Side-chain replacements in an antibody Fv directed at a bacterial DUF433 protein

The starting design was an antibody Fv, a pair of heavy-chain and light-chain variable domains, modelled against a bacterial DUF433 domain-containing protein. All structures were computer models, and every effect on binding was predicted from them rather than measured.

Target sequence: MTTITDIGTLINHNPEIHGGCPIIAGTGVTVRRIAIWYKQGYSAEEIADQISHLTLAQVYAALAYYHANRDQIDADIAAEEAEGDRLEKLHKTQKLS

Starting design: VH: QITLKESGPTLVKPTQTLTLTCTFSGFSISAFGIGASWIRQPPGKALEWLASIYSNDKKKNNPSLKSRLTVTKDTSKNQVVLTMTNMDPVDTATYYCARIKEDDDYVDILDIWGQGTLVTVSS VL: DIQMTQSPSSLSTSVGDRVTITCRASQDIRNLLAWYQQKPGKAPKLLIYAASKLQSGVASRFSGSGSGTDFTFTISSLQPEDVATYFCQQSRGGLFTFGQGTKLEIK

This is the structural model for those sequences.
Amino acid sequence: MTTITDIGTLINHNPEIHGGCPIIAGTGVTVRRIAIWYKQGYSAEEIADQISHLTLAQVYAALAYYHANRDQIDADIAAEEAEGDRLEKLHKTQKLS
Amino acid sequence: QITLKESGPTLVKPTQTLTLTCTFSGFSISAFGIGASWIRQPPGKALEWLASIYSNDKKKNNPSLKSRLTVTKDTSKNQVVLTMTNMDPVDTATYYCARIKEDDDYVDILDIWGQGTLVTVSS
Amino acid sequence: DIQMTQSPSSLSTSVGDRVTITCRASQDIRNLLAWYQQKPGKAPKLLIYAASKLQSGVASRFSGSGSGTDFTFTISSLQPEDVATYFCQQSRGGLFTFGQGTKLEIK
């Protein structure tokens, strides 16, 4: 007996998780997280090996979604990075007391 | 409160098989993004990673020791078990279990460690 | 098989001094590096992960930097309670390798 996966079901949106941004279905892992690893030069195989609770199919689905929606996902990555920088500066300023 | 506790024999003879159990309290070994690692430290020496097991049953072993190591988990008891064959006096060390948590950047983080158990291999 | 070389092996300095410890990986590990503190008779405690991110509950005088093969751990102003051995650890591919450690003492 052969089970066939509909690839479209591997990525979904849940309004209660990360504000409804695209995630790997059944997980809390965002497409944005997978895209960040990919842009750092990791292959899909390396990403699946590093994030051991994901399958290779889940990683490839996230990457396909990323490439189909690059402008939005890249904007989300930039916004997250800018917020992280802001919080780091705030922490250092508070520590100088 | 989250804790890990190593248990097993503290003295084994050369050639015997060591079996160590790590018992998790305050969280489930089956939780998403969670795993466990075994690490040892010979007296006065560096830490050496032995093996890891994840909630989805993926396993990774130190390549230099992989023929000697088996790691399994018992979800019903919330435990992880290490078996190491053909023990030798050079294997005398403190054995730690530690929780793997994949967080933020999806980096394997050993964020919580047990207190360790000293295992002496001697005749 | 990724080897981590840590230096110095030991360090003795004064309270209030800046402490710098380095780790070098035998191959590129991107930012997959953590720093641990271990006091005698105790298990290691995670301080820094992803090369530069401070673990929750860890004092801000601890910091890390680097990527690729060269990494630096810094204590901005040494405190008496910081006497310990410090280790780096790489995690590329979920295969862990530790540095040999740096024993830090107060003069």
């Amino acid at each position: 007996m052969t089970t066939i996966t509909d690839i479209g079901t591997l990525i979904n949106h849940n309004p209660e998780i990360h504000g409804g941004c695209p995630i790997i279905a059944g997980t809390g892992v965002t497409v944005r997280r997978i895209a960040i690893w990919y842009k750092q030069g990791y292959s899909a195989e390396e990403i699946a090996d590093q994030i051991s609770h994901l399958t290779l199919a889940q990683v490839y689905a996230a990457l396909a979604y990323y490439h189909a929606n690059r402008d939005q996902i890249d904007a989300d990555i930039a916004a997250e990075e800018a917020e992280g920088d802001r919080l780091e500066k705030l922490h250092k300023t508070q520590k100088l007391s | 409160q989250i804790t890990l506790k190593e248990s097993g024999p503290t003295l084994v003879k050369p050639t015997q098989t060591l079996t160590l159990t790590c018992t998790f309290s305050g969280f489930s070994i089956s939780a998403f993004g969670i795993g466990a690692s075994w690490i040892r430290q010979p007296p006065g020496k560096a830490l050496e990673w032995l093996a890891s097991i994840y909630s989805n049953d993926k396993k990774k072993n130190n390549p230099s020791l992989k023929s000697r190591l088996t790691v399994t988990k018992d979800t019903s008891k919330n435990q992880v078990v290490l078996t190491m064959t053909n023990m030798d006096p050079v294997d005398t060390a403190t054995y730690y279990c530690a929780r793997i948590k994949e967080d933020d950047d999806y980096v394997d983080i050993l964020d919580i460690w047990g207190q360790g158990t000293l295992v002496t291999v001697s005749s | 098989d990724i080897q981590m070389t840590q230096s110095p092996s030991s360090l003795s300095t004064s309270v209030g001094d800046r402490v710098t410890i380095t780790c070098r990986a035998s191959q590129d590990i991107r930012n997959l590096l953590a720093w641990y503190q271990q006091k005698p008779g105790k298990a290691p405690k995670l301080l820094i992960y992803a090369a530069s991110k401070l673990q929750s509950g860890v004092a801000s005088r601890f910091s890390g930097s680097g990527s690729g093969t060269d990494f630096t751990f810094t204590i901005s102003s040494l405190q008496p309670e910081d006497v310990a051995t410090y280790f780096c650890q790489q995690s590329r591919g979920g295969l862990f390798t530790f540095g040999q450690g740096t024993k830090l003492e107060i003069k």

Residues are numbered sequentially along each chain, not by an antibody convention. The heavy chain gathered around the target loop containing I51, S52 and H53. In CDR-H2, heavy-chain Y54 lay against target S52, while heavy-chain N56, K58 and K60 hydrogen-bonded to the same loop. Heavy-chain F32, in CDR-H1, covered target T27, V29 and H53. In CDR-H3, heavy-chain E102 met target I51, S52 and H53, heavy-chain D105 formed a salt bridge with target R33, and heavy-chain Y106 rested on target V29, R33 and I51.

Light-chain R30 contacted target Q40 and Y42, and light-chain L32 leaned on target W37. The backbones of light-chain S91 and G93 hydrogen-bonded to target Q50. Each design below was made from, and compared with, the best one so far, called the parent.

Design 1. The heavy-chain replacement D104A was predicted to diminish binding. This CDR-H3 aspartate had only grazed target R33, and the alanine could not be placed with confidence. The replacement removed a negative charge near an arginine, but so slight a contact does not by itself explain the result.

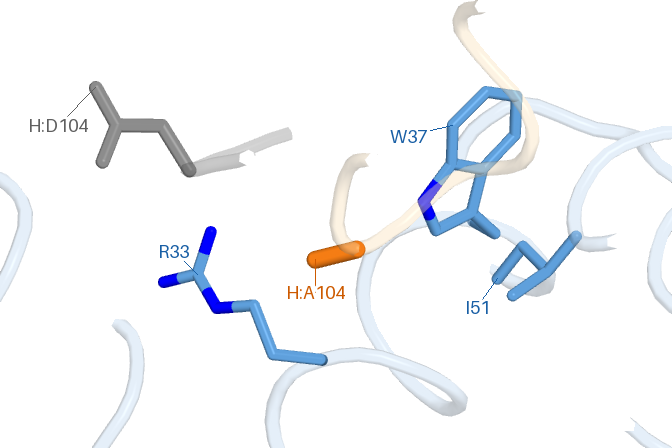
Heavy-chain D104A is laid onto the parent's pose, with the old side chain in gray, the new one in orange, and target R33, W37 and I51 in blue. The close-ups each come from a single predicted structure, whose polar contacts are dashed; some don't hold up in repeat predictions, and the text doesn't count them.

Design 2. With heavy-chain Y54R, predicted affinity fell. The tyrosine had lain against target S52, whereas the arginine had no reliable position. A flat ring may fit this loop better than a long, flexible, charged side chain does.

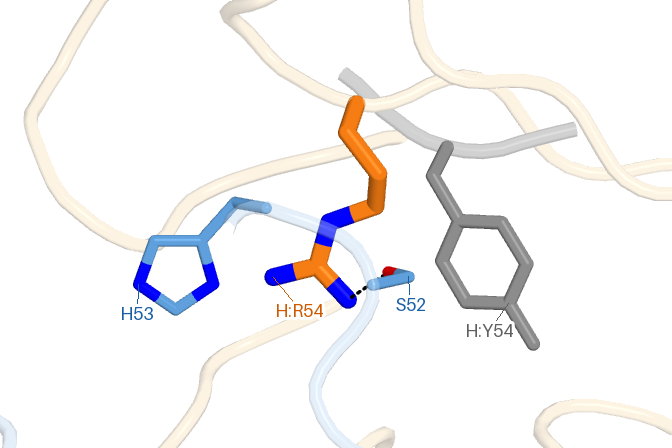
Heavy-chain Y54R is shown beside target S52 and H53.

Design 3. Heavy-chain D104T made the modelled interaction weaker. A neutral, branched side chain took the place of the aspartate at the fringe of target R33. The threonine's position was uncertain, so the cause of the loss remained unclear.

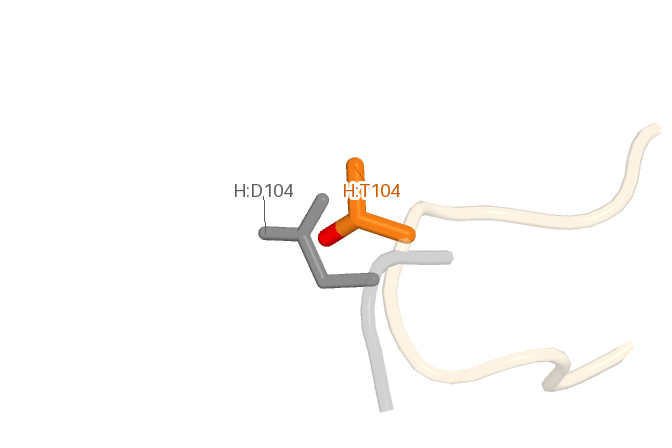
Heavy-chain D104T is shown with no target residue near enough to be drawn.

Design 4. Heavy-chain Y106L and light-chain L32V together left predicted affinity about the same. The new leucine kept the tyrosine's contacts with target V29, R33 and I51 and also reached W37, while the valine in CDR-L1 stayed against that tryptophan. Heavy-chain E102 lost its contact with target I51. Smaller nonpolar side chains apparently could serve this surface, but the pair offered no advantage and was not kept.

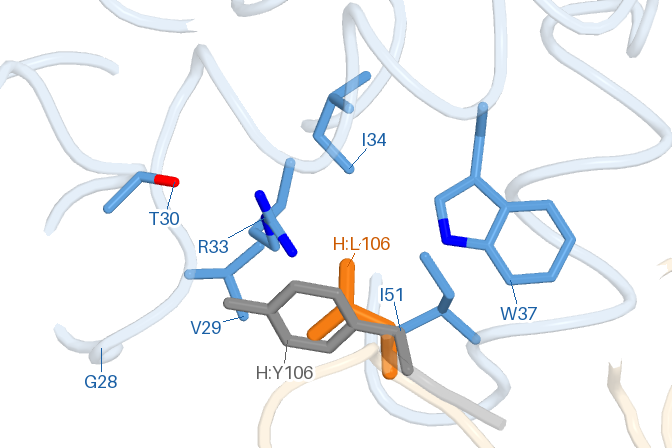
Heavy-chain Y106L is shown among target residues including V29, R33, W37 and I51.

Design 5. Light-chain G94H, in CDR-L3, lowered predicted affinity. The glycine had just brushed target Q50, and no dependable placement emerged for the histidine. Glycine takes little room and permits unusual backbone angles, either of which might matter in a loop that meets the target through its backbone.

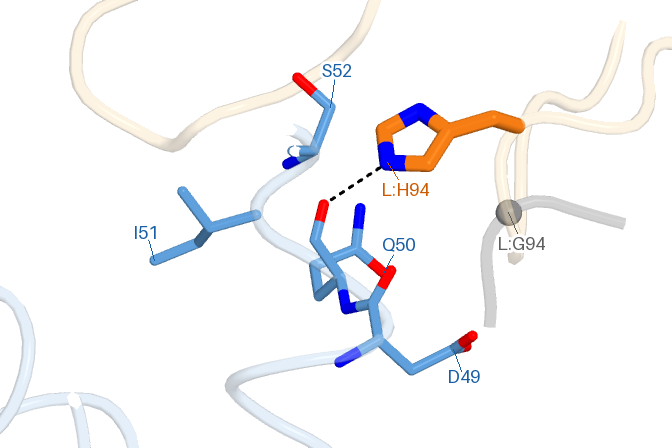
Light-chain G94H is shown with target D49, Q50, I51 and S52.

Design 6. When light-chain G94Y was introduced, the modelled interaction got weaker. What became of the faint contact with target Q50 could not be established. As with histidine, the result was consistent with a position that has little tolerance for a bulky ring.

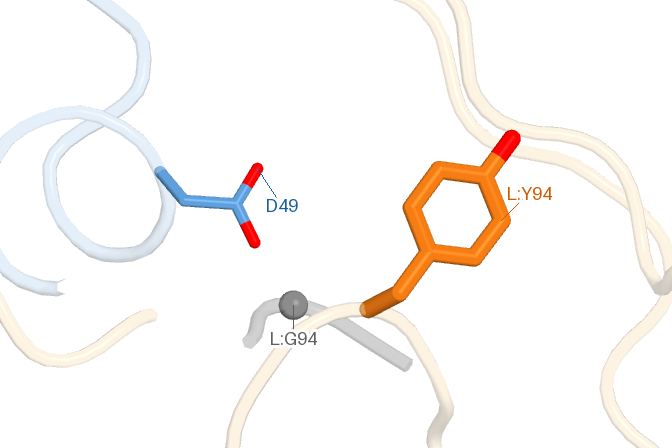
Light-chain G94Y is laid onto the parent's pose near target D49.

Design 7. Light-chain R30V made no appreciable difference to predicted binding. The arginine in CDR-L1 had hydrogen-bonded to the backbone of target Q40 and rested on Y42. Valine kept only the contact with Y42, and heavy-chain E102 no longer lay against target I51. The hydrogen bond therefore seemed dispensable in this setting, but with nothing gained, the parent was retained.

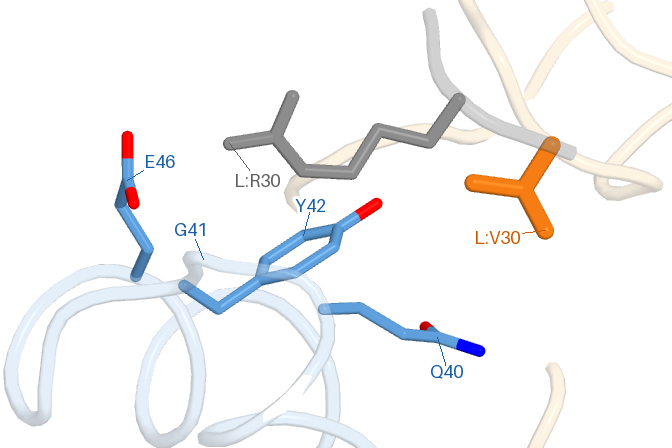
Light-chain R30V is shown with target Q40, G41, Y42 and E46.

Design 8. The light-chain pair R30S and R92N was predicted to diminish binding. The first arginine had engaged target Q40 and Y42, and the second had lightly touched target Q50. Neither new residue could be located reliably. Serine may offer Y42 too little nonpolar surface compared with arginine or valine, but the effects of the two replacements could not be separated.

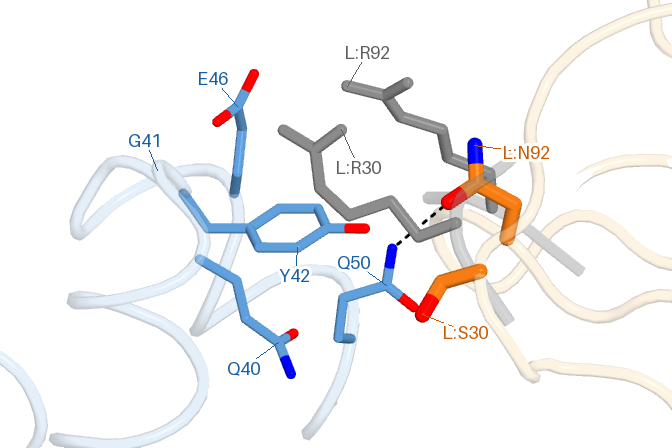
Light-chain R30S and R92N are shown with target Q40, G41, Y42, E46 and Q50.

Design 9. With heavy-chain Y106L alone, predicted affinity rose. Leucine covered target V29, R33 and I51, as tyrosine had. Elsewhere, heavy-chain N56 settled against target H53 and hydrogen-bonded to its backbone, while heavy-chain E102 lost touch with target I51. The smaller side chain may have satisfied the nonpolar patch while letting CDR-H2 sit closer. Comparison with design 4 suggested that light-chain L32V had cancelled this benefit. This design became the parent.

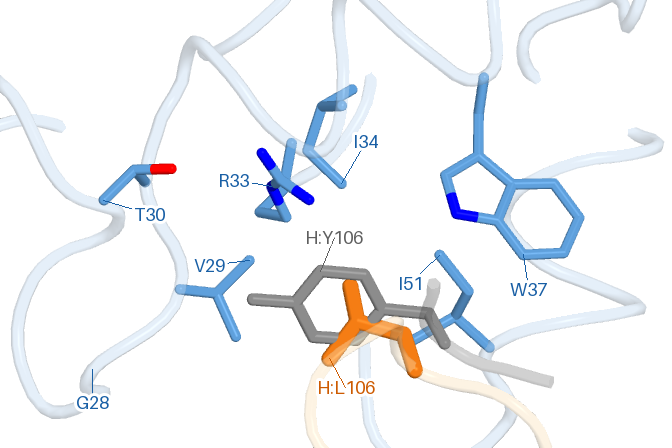
Heavy-chain Y106L is shown with target residues including V29, R33, I34, W37 and I51.

Design 10. Combining heavy-chain F32D and D104A made the modelled interaction stronger. Where phenylalanine had spanned target T27, V29 and H53, aspartate stayed on T27 and hydrogen-bonded to the backbone of G28. The alanine, like the aspartate before it, only skimmed target R33, and heavy-chain Y54 gained contact with target H53. A carboxylate is a good partner for an exposed backbone amide, which offers a possible explanation. However, although D104A had been unfavorable in design 1, F32D was never tested alone, so the gain belongs to the pair. Both were carried forward.

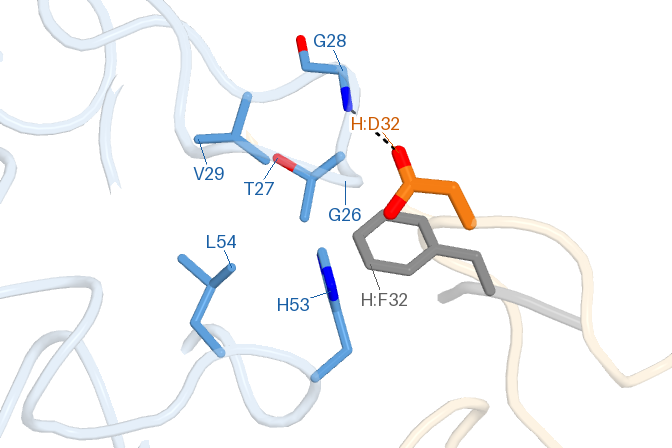
Heavy-chain F32D is shown with target residues including T27, G28, V29 and H53.

Design 11. Heavy-chain Y54N with light-chain L32S caused a large fall in predicted affinity. In the parent, the tyrosine lay across target S52 and H53, and the leucine by now rested on target Q50. The model gave no trustworthy position for either new residue. Small polar side chains probably sacrificed useful packing, though the share of each was unknown.

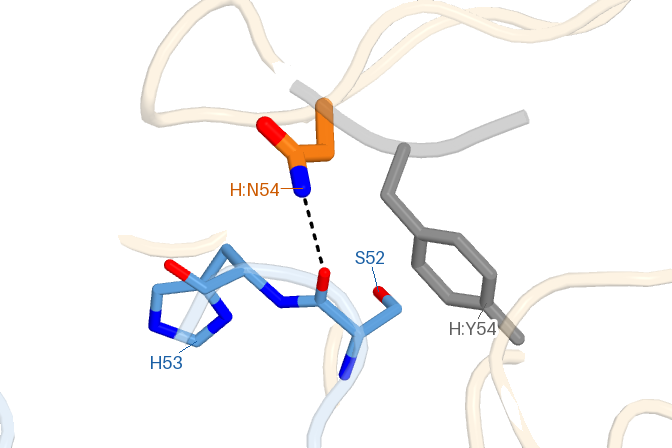
Heavy-chain Y54N is shown next to target S52 and H53.

Design 12. The light-chain replacements L32T and G94N were predicted to diminish binding greatly. The leucine had pressed against target Q50, and the glycine had been at the very edge of target D49 and Q50. The new contacts were unresolved. Lost packing, a disturbed CDR-L3 backbone or both could have spoiled the fit around Q50.

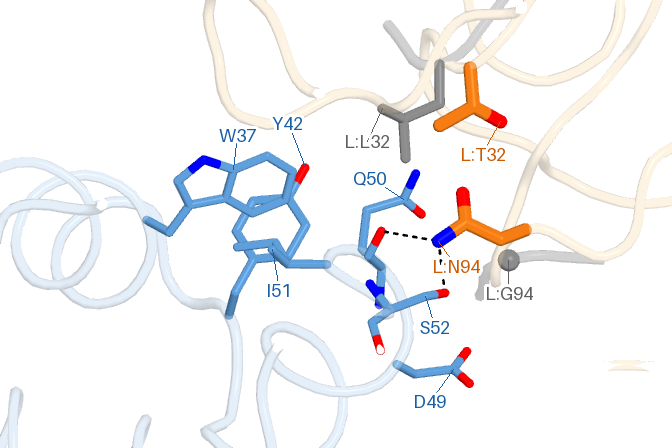
Light-chain G94N and L32T are shown with target residues including W37, Y42, D49 and Q50.

Design 13. Heavy-chain E102F was predicted to boost binding. The glutamate had lain against target H53 and hydrogen-bonded to it. Phenylalanine gave up that bond but contacted both I51 and H53. A ring can lie against an aliphatic side chain and a histidine without the cost of burying a charge, which was probably worth more here than the hydrogen bond. This design became the parent.

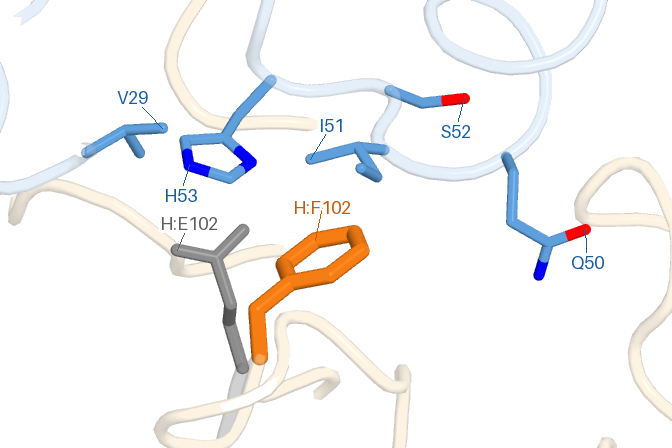
Heavy-chain E102F is shown with target V29, Q50, I51, S52 and H53.

Design 14. After heavy-chain A104I, the modelled interaction was essentially unchanged. Isoleucine, like alanine, made only glancing contact with target R33, so its extra bulk apparently found nothing to cover. The parent kept its alanine.

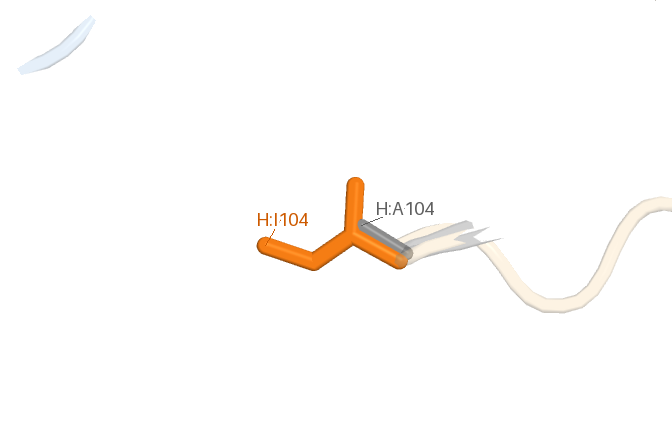
Heavy-chain A104I is shown with no target residue within drawing distance.

Design 15. With heavy-chain F102D, predicted affinity fell steeply. Aspartate hydrogen-bonded to target H53 but lost the ring's packing against I51 and H53, and heavy-chain L106 lost a contact it had by then made with target W37. Together with design 13, this suggested that covering the site mattered more than hydrogen-bonding to it. The phenylalanine was retained.

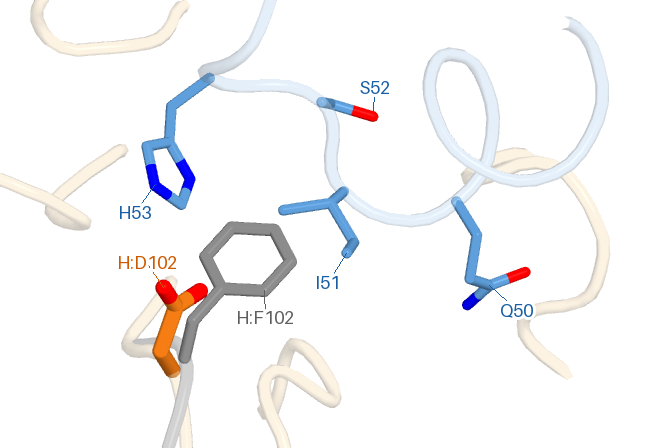
Heavy-chain F102D is shown with target Q50, I51, S52 and H53.

Design 13 was the best overall, carrying heavy-chain F32D, E102F, D104A and Y106L with an unchanged light chain. Its predicted binding was far stronger than that of the starting design, and its interface was modelled with moderate confidence.

Final design: VH: QITLKESGPTLVKPTQTLTLTCTFSGFSISADGIGASWIRQPPGKALEWLASIYSNDKKKNNPSLKSRLTVTKDTSKNQVVLTMTNMDPVDTATYYCARIKFDADLVDILDIWGQGTLVTVSS VL: DIQMTQSPSSLSTSVGDRVTITCRASQDIRNLLAWYQQKPGKAPKLLIYAASKLQSGVASRFSGSGSGTDFTFTISSLQPEDVATYFCQQSRGGLFTFGQGTKLEIK

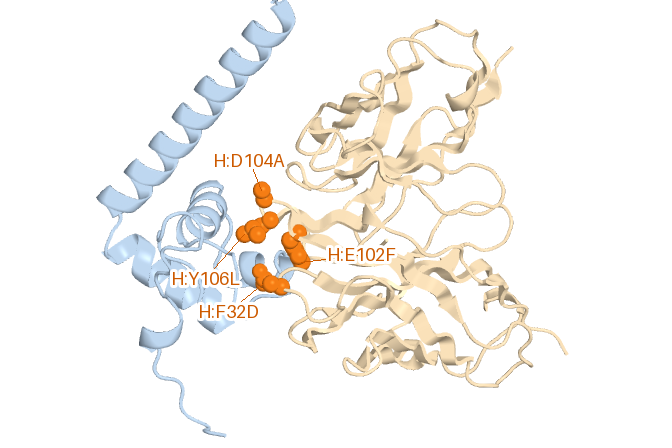
The whole final complex is shown with the target in pale blue, the binder in pale orange, and the side chains that differ from the start as orange spheres.

For this target, the predictions favor a nonpolar CDR-H3 core: phenylalanine at heavy-chain 102 against target I51 and H53, and leucine at heavy-chain 106 against target V29, R33, W37 and I51. They also favor keeping the ring of heavy-chain Y54 on target S52 and H53. Aspartate at heavy-chain 32, reaching the backbone of target G28, was favored together with alanine at heavy-chain 104, where extra bulk added nothing.

Polar contacts surrounded this core in the final model. Heavy-chain N56, K58 and K60 bonded to the target backbone between A48 and L54, heavy-chain D105 paired with target R33, light-chain R92 paired with target E46, and the backbones of light-chain S91 and G93 held target Q50. None of these positions was tested on its own.

On the light chain, the predictions favor leucine at 32 and glycine at 94, and accept either arginine or valine at 30 against target Y42. They argue against a short acidic side chain at heavy-chain 102, arginine at heavy-chain 54, rings at light-chain 94, and the joint exchange of heavy-chain Y54 and light-chain L32 for small polar residues.